Engineer: Let's start with the target, which is a contact-dependent growth inhibition system immunity protein, possibly just one domain of it. Proteins of this family protect a bacterium from toxins delivered by its neighbours.
Target sequence: MPFDPRLTLEQLEGEKWSPPAPHSTTLERSVADLRGRPVDSLSAWELARLIGQKIGLKFLVPYALERLLAEREQGLMFLDDDLLTALLRCGEFFRENEASLAAKLLAFAESLDDEGPYLPPLIEKFRCETSR
The binder is a nanobody of 116 residues, numbered sequentially along the chain rather than by an antibody scheme.
Starting nanobody: EVKLVESGGGLVQPGGSLRLSCAASGSGIRLFNLGWYRQTPGKQRDLVADITIGGTIKYGDSVKGRFTISRDNTKNTVYLQMNSLKPEDTAVYYCYGDSAAWGEYWGQGTQVTVSS

Backbone model:
């Protein structure tokens, strides 16, 4: 779904979360803060944070995938990219909501020819989850 | 699935030393901010030390100069060297990891007891 990326997830979802508790973890505070930032101000790491916690996927998955593919075209390839990892961990969301984008992500991930111990199993899990 | 496992706790006399280890599995720790927290009964977990992906280190005020955090990404392990231990350091020590993609993970904890 197209959206104005100058908006925050709070605005896009129409929901403001309660403030984090005083002794909340770094993760809890980070996510609350990031929901209040314009989507186009988020770094790849910050997008990966939200996506990794399954927050805003309807808006952030298409946005983040476009960003990831654009970075590849610029030659900015990192085999252990946080954003790639976060997206690959969303197989159920892709299967249920974004089948065509799942195919794009899978093709991109497979094109990397990564032989390390962590990325190949993640790609295989994503393939299995999205082929149902 | 990421898992963190602590080791190295135990009983030690005041002034003694211990080295805690936290071994990770399921993911490399290169993309993790890592740390150690401790908890005494009835209290929330307090920061002891953390080390970011980029190597920036922060210590709790009560342990500065006595404790040293380090990480070895090739061994998938984070360490806490504890020197000049005091009775008030008695607590359960938890390994903590935070990754953008994977989220927040805690170990089961290891008991450190400092008593005469």
How does it sit?

Analyst: Mostly through CDR3. Binder Asp98 forms a salt bridge with target Arg49, and Ala100 sits against target Trp45, Ala48, Arg49 and Asp82. Ala101 touches target Thr85 and Ala86, and its backbone hydrogen-bonds to Arg89. Trp102 covers Thr85 and Arg89, while Glu104 hydrogen-bonds to target Thr25 and rests on Leu27. From CDR1, Arg30 pairs with target Asp80 and Leu31 lies on Asp82. The structures here are modelled, so every effect on binding is a computed expectation, not a measurement.

Engineer: The first mutation is F32Y, in CDR1. What does the added hydroxyl do?

Analyst: The F32Y mutant is predicted to bind more weakly, so the parent sequence stays as it is. Phe32 has no steady contact with the target here, and the model finds no reliable placement for Tyr32. The contacts therefore don't explain the loss.

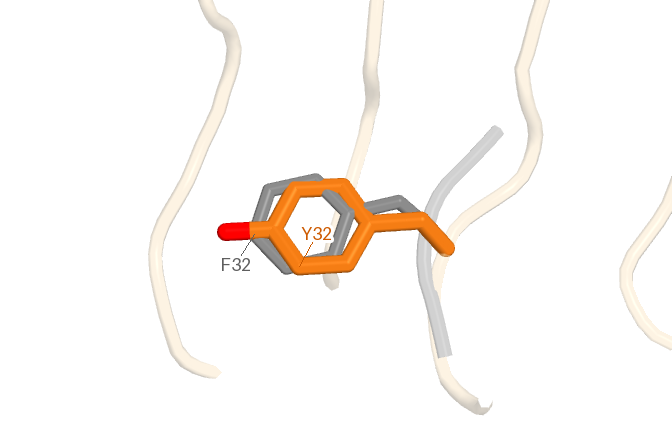
Close-up of F32Y, with the old side chain in gray and the new one in orange; no target residue is close enough to be drawn in blue. Only one of the repeated predictions is pictured each time, with dashes for its possible hydrogen bonds; some don't hold up in repeat predictions, and the text doesn't count them.

Engineer: Next is S27W, also in CDR1, on the same parent sequence. Does a large aromatic side chain help there?

Analyst: The modelled interface deteriorates, and the mutation is dropped. Ser27 only grazes target Tyr118, and Trp27 gets no dependable position in the model. Perhaps so bulky a side chain is hard to accommodate at this spot.

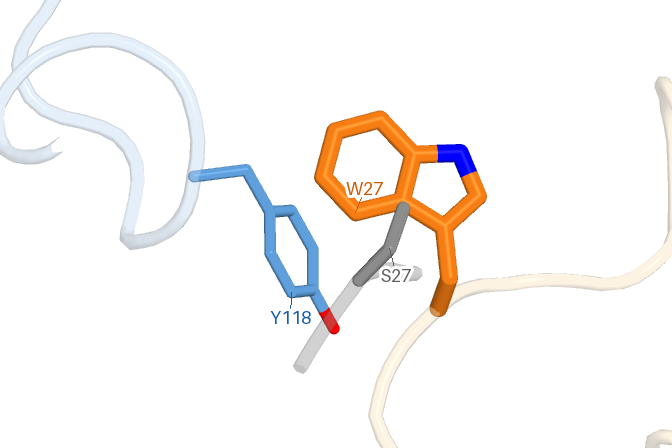
Close-up of S27W, with target Tyr118 drawn.

Engineer: And S27I at the same position, which is greasy but smaller than tryptophan?

Analyst: It is predicted to be tolerated, with essentially no change, and the parent sequence is kept. Ile27 has the same slight contact with target Tyr118 that Ser27 has. A contact this marginal probably contributes little either way.

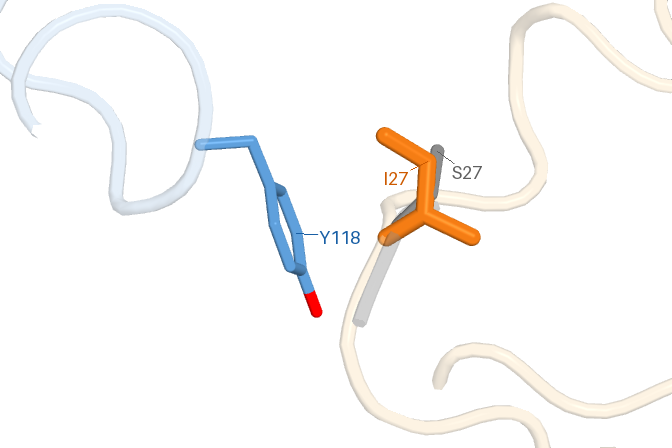
Close-up of S27I, with target Tyr118 drawn.

Engineer: Now CDR3. D98P replaces the aspartate that pairs with target Arg49. How does it fare?

Analyst: It is predicted to be severely damaging, so Asp98 stays. The parent's Asp98 holds a salt bridge with target Arg49, and the mutant has no trustworthy pose. Proline has no charge to offer the arginine, which likely accounts for at least part of the loss.

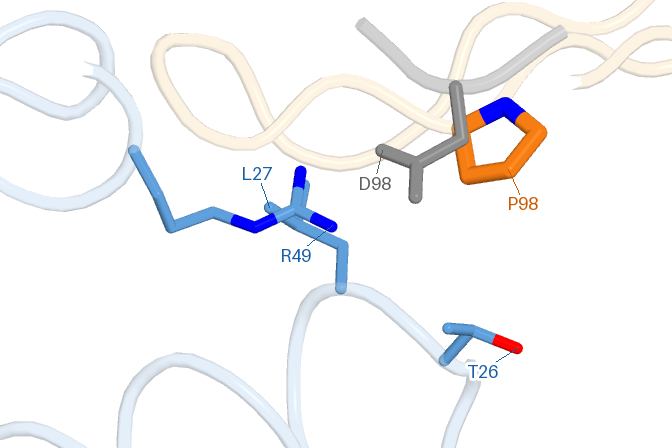
Close-up of D98P, laid onto the earlier design's pose, with target Thr26, Leu27 and Arg49 drawn.

Engineer: The neighbouring mutation is S99T. It keeps the hydroxyl and adds a methyl group. What happens?

Analyst: The S99T mutant is predicted to bind more tightly, and it becomes the parent sequence. The local change is small: Ser99 lightly touches target Arg49 and Asp82, while Thr99 lightly touches Trp45 and Arg49. The larger differences are elsewhere. Binder Tyr37 and Asp50 both gain hydrogen bonds to target Thr26, while Leu31 loses Asp82 and Ala100 loses Arg49. The new polar contacts may outweigh those losses, though how the extra methyl brings them about is unclear.

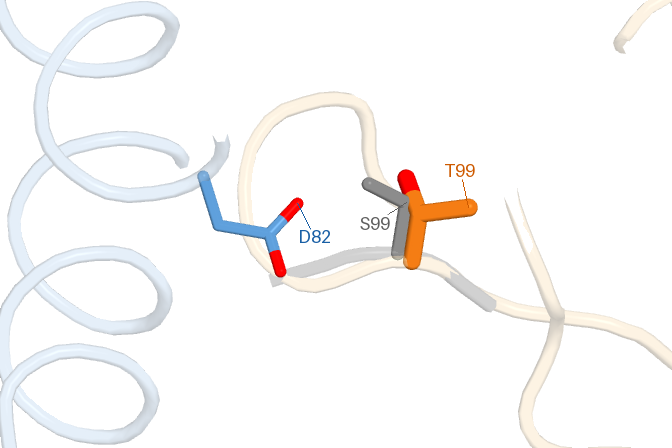
Close-up of S99T, with target Asp82 drawn.

Engineer: With Thr99 in place, the next mutant is I29S + N33K, both in CDR1. Does a positive charge at position 33 suit the target?

Analyst: The modelled interaction gets much weaker, and neither mutation is kept. Ile29 has no steady contact, but Asn33 rests on target Trp45. Neither new side chain is placed reliably. Lysine is longer than asparagine and charged, which may suit the contact with Trp45 poorly, but the pair was made together and the blame can't be divided.

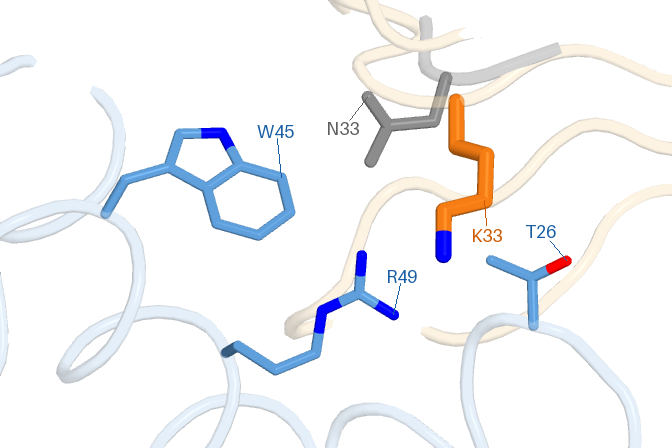
Close-up of N33K, laid onto the earlier design's pose, with target Thr26, Trp45 and Arg49 drawn.

Engineer: A100L puts a bigger hydrophobic side chain in the middle of CDR3. Is there room?

Analyst: Apparently not: the mutant is predicted to bind far more weakly, and Ala100 remains. In the parent sequence it nestles against target Trp45, Ala48 and Asp82. Leu100 has no convincing pose, and the likeliest reason is size, since this contact is already close with a small residue.

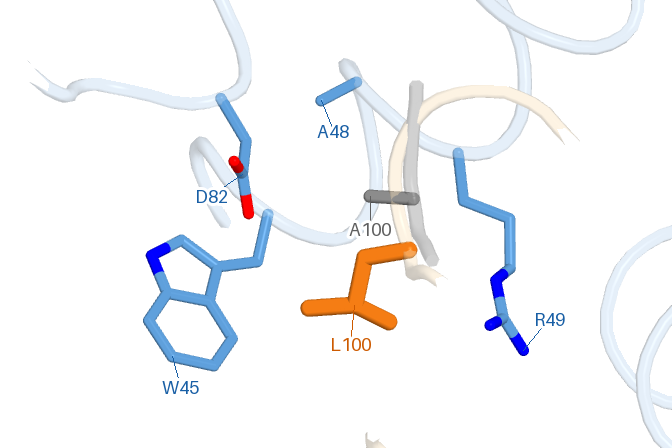
Close-up of A100L, with target Trp45, Ala48, Arg49 and Asp82 drawn.

Engineer: Then Y96I, at the start of CDR3. Is a hydrophobic side chain enough there?

Analyst: No, the modelled interface deteriorates badly, and the parent sequence is unchanged. Tyr96 lies on target Thr25 and Thr26, and its side chain hydrogen-bonds to the backbone of Leu27. Ile96 isn't placed with confidence. Isoleucine is hydrophobic but has neither the ring nor a hydroxyl, so it cannot replace that hydrogen bond.

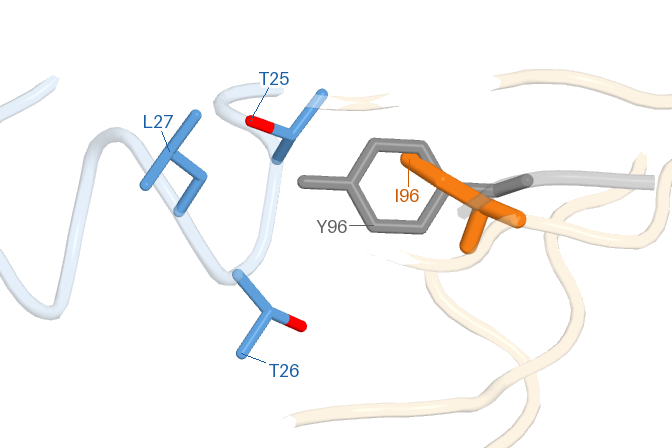
Close-up of Y96I, with target Thr25, Thr26 and Leu27 drawn.

Engineer: A101V is a modest enlargement beside target Thr85 and Ala86. What is its effect?

Analyst: It is predicted to be strongly damaging, and Ala101 is retained. The contacts don't show why. Val101 keeps Thr85, Ala86 and the backbone hydrogen bond to target Arg89, and it even adds contacts with Asp82 and Arg89. More contact on paper doesn't mean a better predicted binder.

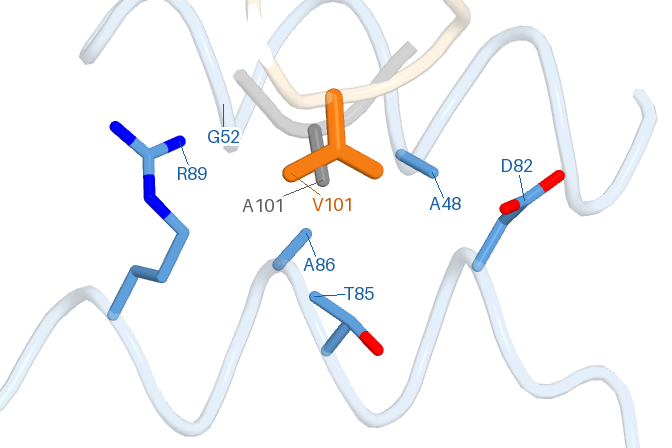
Close-up of A101V, with target Ala48, Gly52, Asp82, Thr85, Ala86 and Arg89 drawn.

Engineer: What about going the other way with A101G, which removes the side chain altogether?

Analyst: That mutant is also predicted to bind far more weakly, so alanine stays again. With glycine, the model has no firm pose. Glycine lacks the methyl group that meets target Thr85 and Ala86, which may be part of the reason. Between them, the two mutants suggest a narrow size limit at this position.

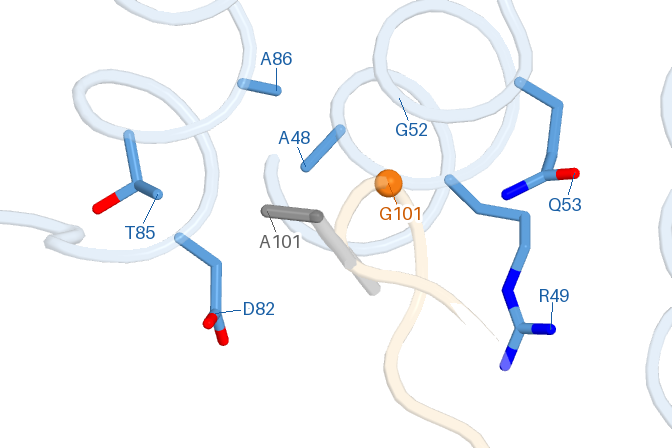
Close-up of A101G, laid onto the earlier design's pose, with target Ala48, Arg49, Gly52, Gln53, Asp82, Thr85 and Ala86 drawn.

Engineer: Back to position 96 with Y96N. This one is polar and can hydrogen-bond. Does that rescue it?

Analyst: It doesn't. The modelled interaction becomes much weaker, and Tyr96 is kept. Asn96 has no settled position against target Thr25, Thr26 and Leu27. Asparagine is polar but small and has no aromatic ring, so polarity alone seems insufficient.

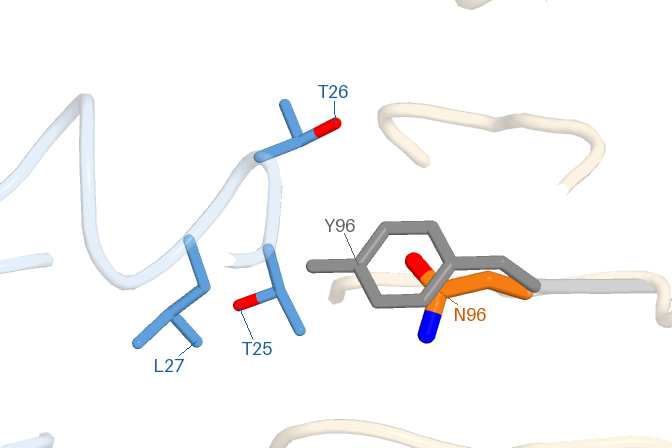
Close-up of Y96N, laid onto the earlier design's pose, with target Thr25, Thr26 and Leu27 drawn.

Engineer: E104V is near the end of CDR3. It swaps a charged side chain for a hydrophobic one. The outcome?

Analyst: It is predicted to be highly damaging, and Glu104 remains. Glu104 hydrogen-bonds to target Thr25 and lies along Thr25 and Leu27, whereas Val104 can't be positioned with confidence. Valine's side chain cannot form a hydrogen bond, which probably matters here.

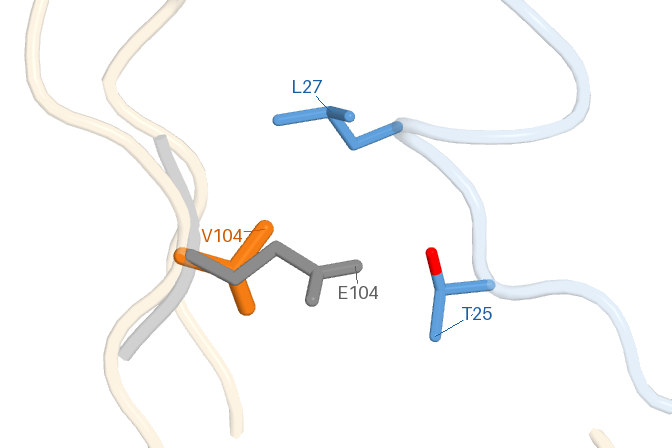
Close-up of E104V, laid onto the earlier design's pose, with target Thr25 and Leu27 drawn.

Engineer: In CDR2, I53F brings an aromatic ring near target Trp45. Do they engage?

Analyst: The mutation is predicted to be tolerated, at about the same strength, and it isn't carried forward. Ile53 has only a faint contact with target Trp45, and Phe53 has no steady one. Losing so slight a contact seems to cost little.

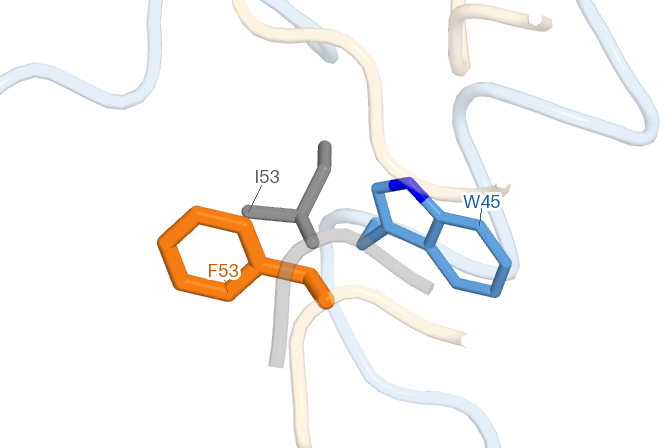
Close-up of I53F, with target Trp45 drawn.

Engineer: Another CDR3 pair is Y96E + G103I. What do a negative charge at 96 and a larger residue at 103 do?

Analyst: The double mutant is predicted to bind far more weakly, and the parent sequence stands. Tyr96 has the contacts already described, and Gly103 lightly touches target Leu27 and Gln53. Neither replacement is placed reliably. Glutamate has no aromatic ring, in common with the other replacements at 96, but the change at 103 could share the blame.

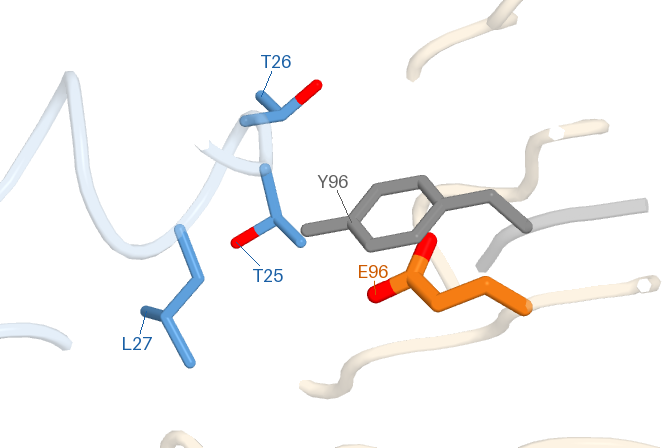
Close-up of Y96E, with target Thr25, Thr26 and Leu27 drawn.

Engineer: Now a CDR1 pair, G28R + N33A. It adds a charge at one position and trims the other. How does it do?

Analyst: The modelled interface improves, and both mutations enter the parent sequence. Gly28 has no steady contact, while Arg28 forms a salt bridge with target Asp81 and lies against Tyr118. At 33, the contact moves from target Trp45 to Thr26. Binder Asp50 loses a salt bridge with target Arg29. The new charge pairing may help, but the pair doesn't show which mutation matters.

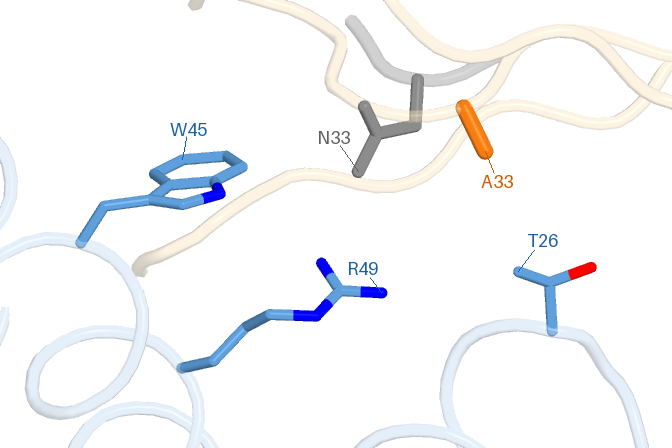
Close-up of N33A, with target Thr26, Trp45 and Arg49 drawn.

Engineer: On that new parent, D50N + T99I changes CDR2 and CDR3 together. What follows?

Analyst: The mutant is predicted to be severely damaging, and both parent residues are kept. Asp50 hydrogen-bonds to target Thr26, and the backbone of Thr99 hydrogen-bonds to Arg49. Neither new residue has a reliable pose. The pair removes a negative charge and a hydroxyl, either of which may matter, and the two effects can't be separated.

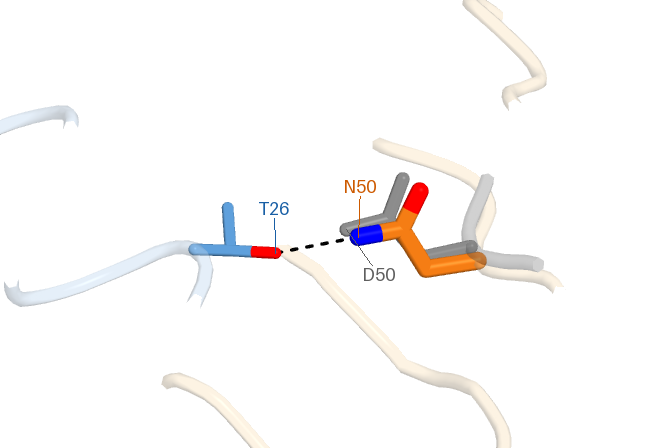
Close-up of D50N, with target Thr26 drawn.

Engineer: F32L returns to the CDR1 phenylalanine, this time with a smaller, non-aromatic side chain. Does it hold up?

Analyst: It is predicted to be advantageous, and Leu32 joins the parent sequence. In this background Phe32 rests on target Trp45, and Leu32 does the same. Binder Asp98 loses a contact with target Leu27. The contacts don't account for the gain; they show only that a hydrophobic contact survives without the ring.

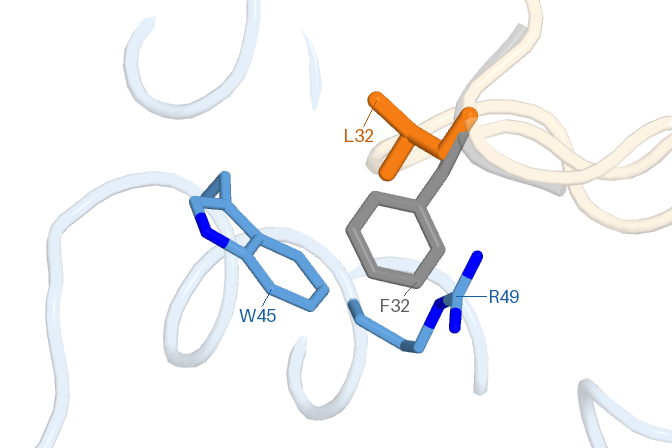
Close-up of F32L, with target Trp45 and Arg49 drawn.

Engineer: Which design comes out best overall, and how does it compare with the start?

Analyst: It is the parent sequence as it now stands, carrying G28R + F32L + N33A + S99T, and it is predicted to bind far more tightly than the start.
Final nanobody: EVKLVESGGGLVQPGGSLRLSCAASGSRIRLLALGWYRQTPGKQRDLVADITIGGTIKYGDSVKGRFTISRDNTKNTVYLQMNSLKPEDTAVYYCYGDTAAWGEYWGQGTQVTVSS

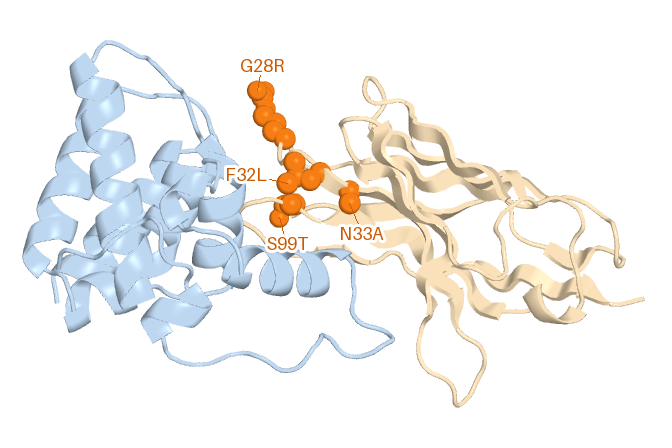
The whole final complex, with the target in pale blue, the binder in pale orange and the side chains that differ from the start as orange spheres.

Engineer: So what does this target want from a binder?

Analyst: The predictions favor a CDR3 that keeps its key residues. Position 96 wants tyrosine, for its ring and its hydrogen bond at target Thr25 to Leu27; isoleucine and asparagine both fail, as does glutamate alongside G103I. Position 98 wants a negative charge for target Arg49, and 104 wants glutamate for Thr25. Positions 100 and 101 want alanine: leucine fails at the first, valine and glycine at the second. Trp102, untested, covers target Thr85, Arg89 and Leu122.

Around that core, threonine is favored over serine at 99. Asp50 probably deserves keeping for target Thr26, though it was only changed together with Thr99. Position 32 favors a hydrophobic residue against target Trp45, with leucine ahead of phenylalanine; tyrosine did worse, in an earlier background. Arg28 and Ala33 help as a pair, but Arg28's salt bridge isn't among the final design's contacts, so its role stays uncertain. Positions 27 and 53 have little influence, although tryptophan at 27 is unfavorable. What to avoid is bulk against the CDR3 alanines and the loss of polar or charged partners for target Thr25 and Arg49.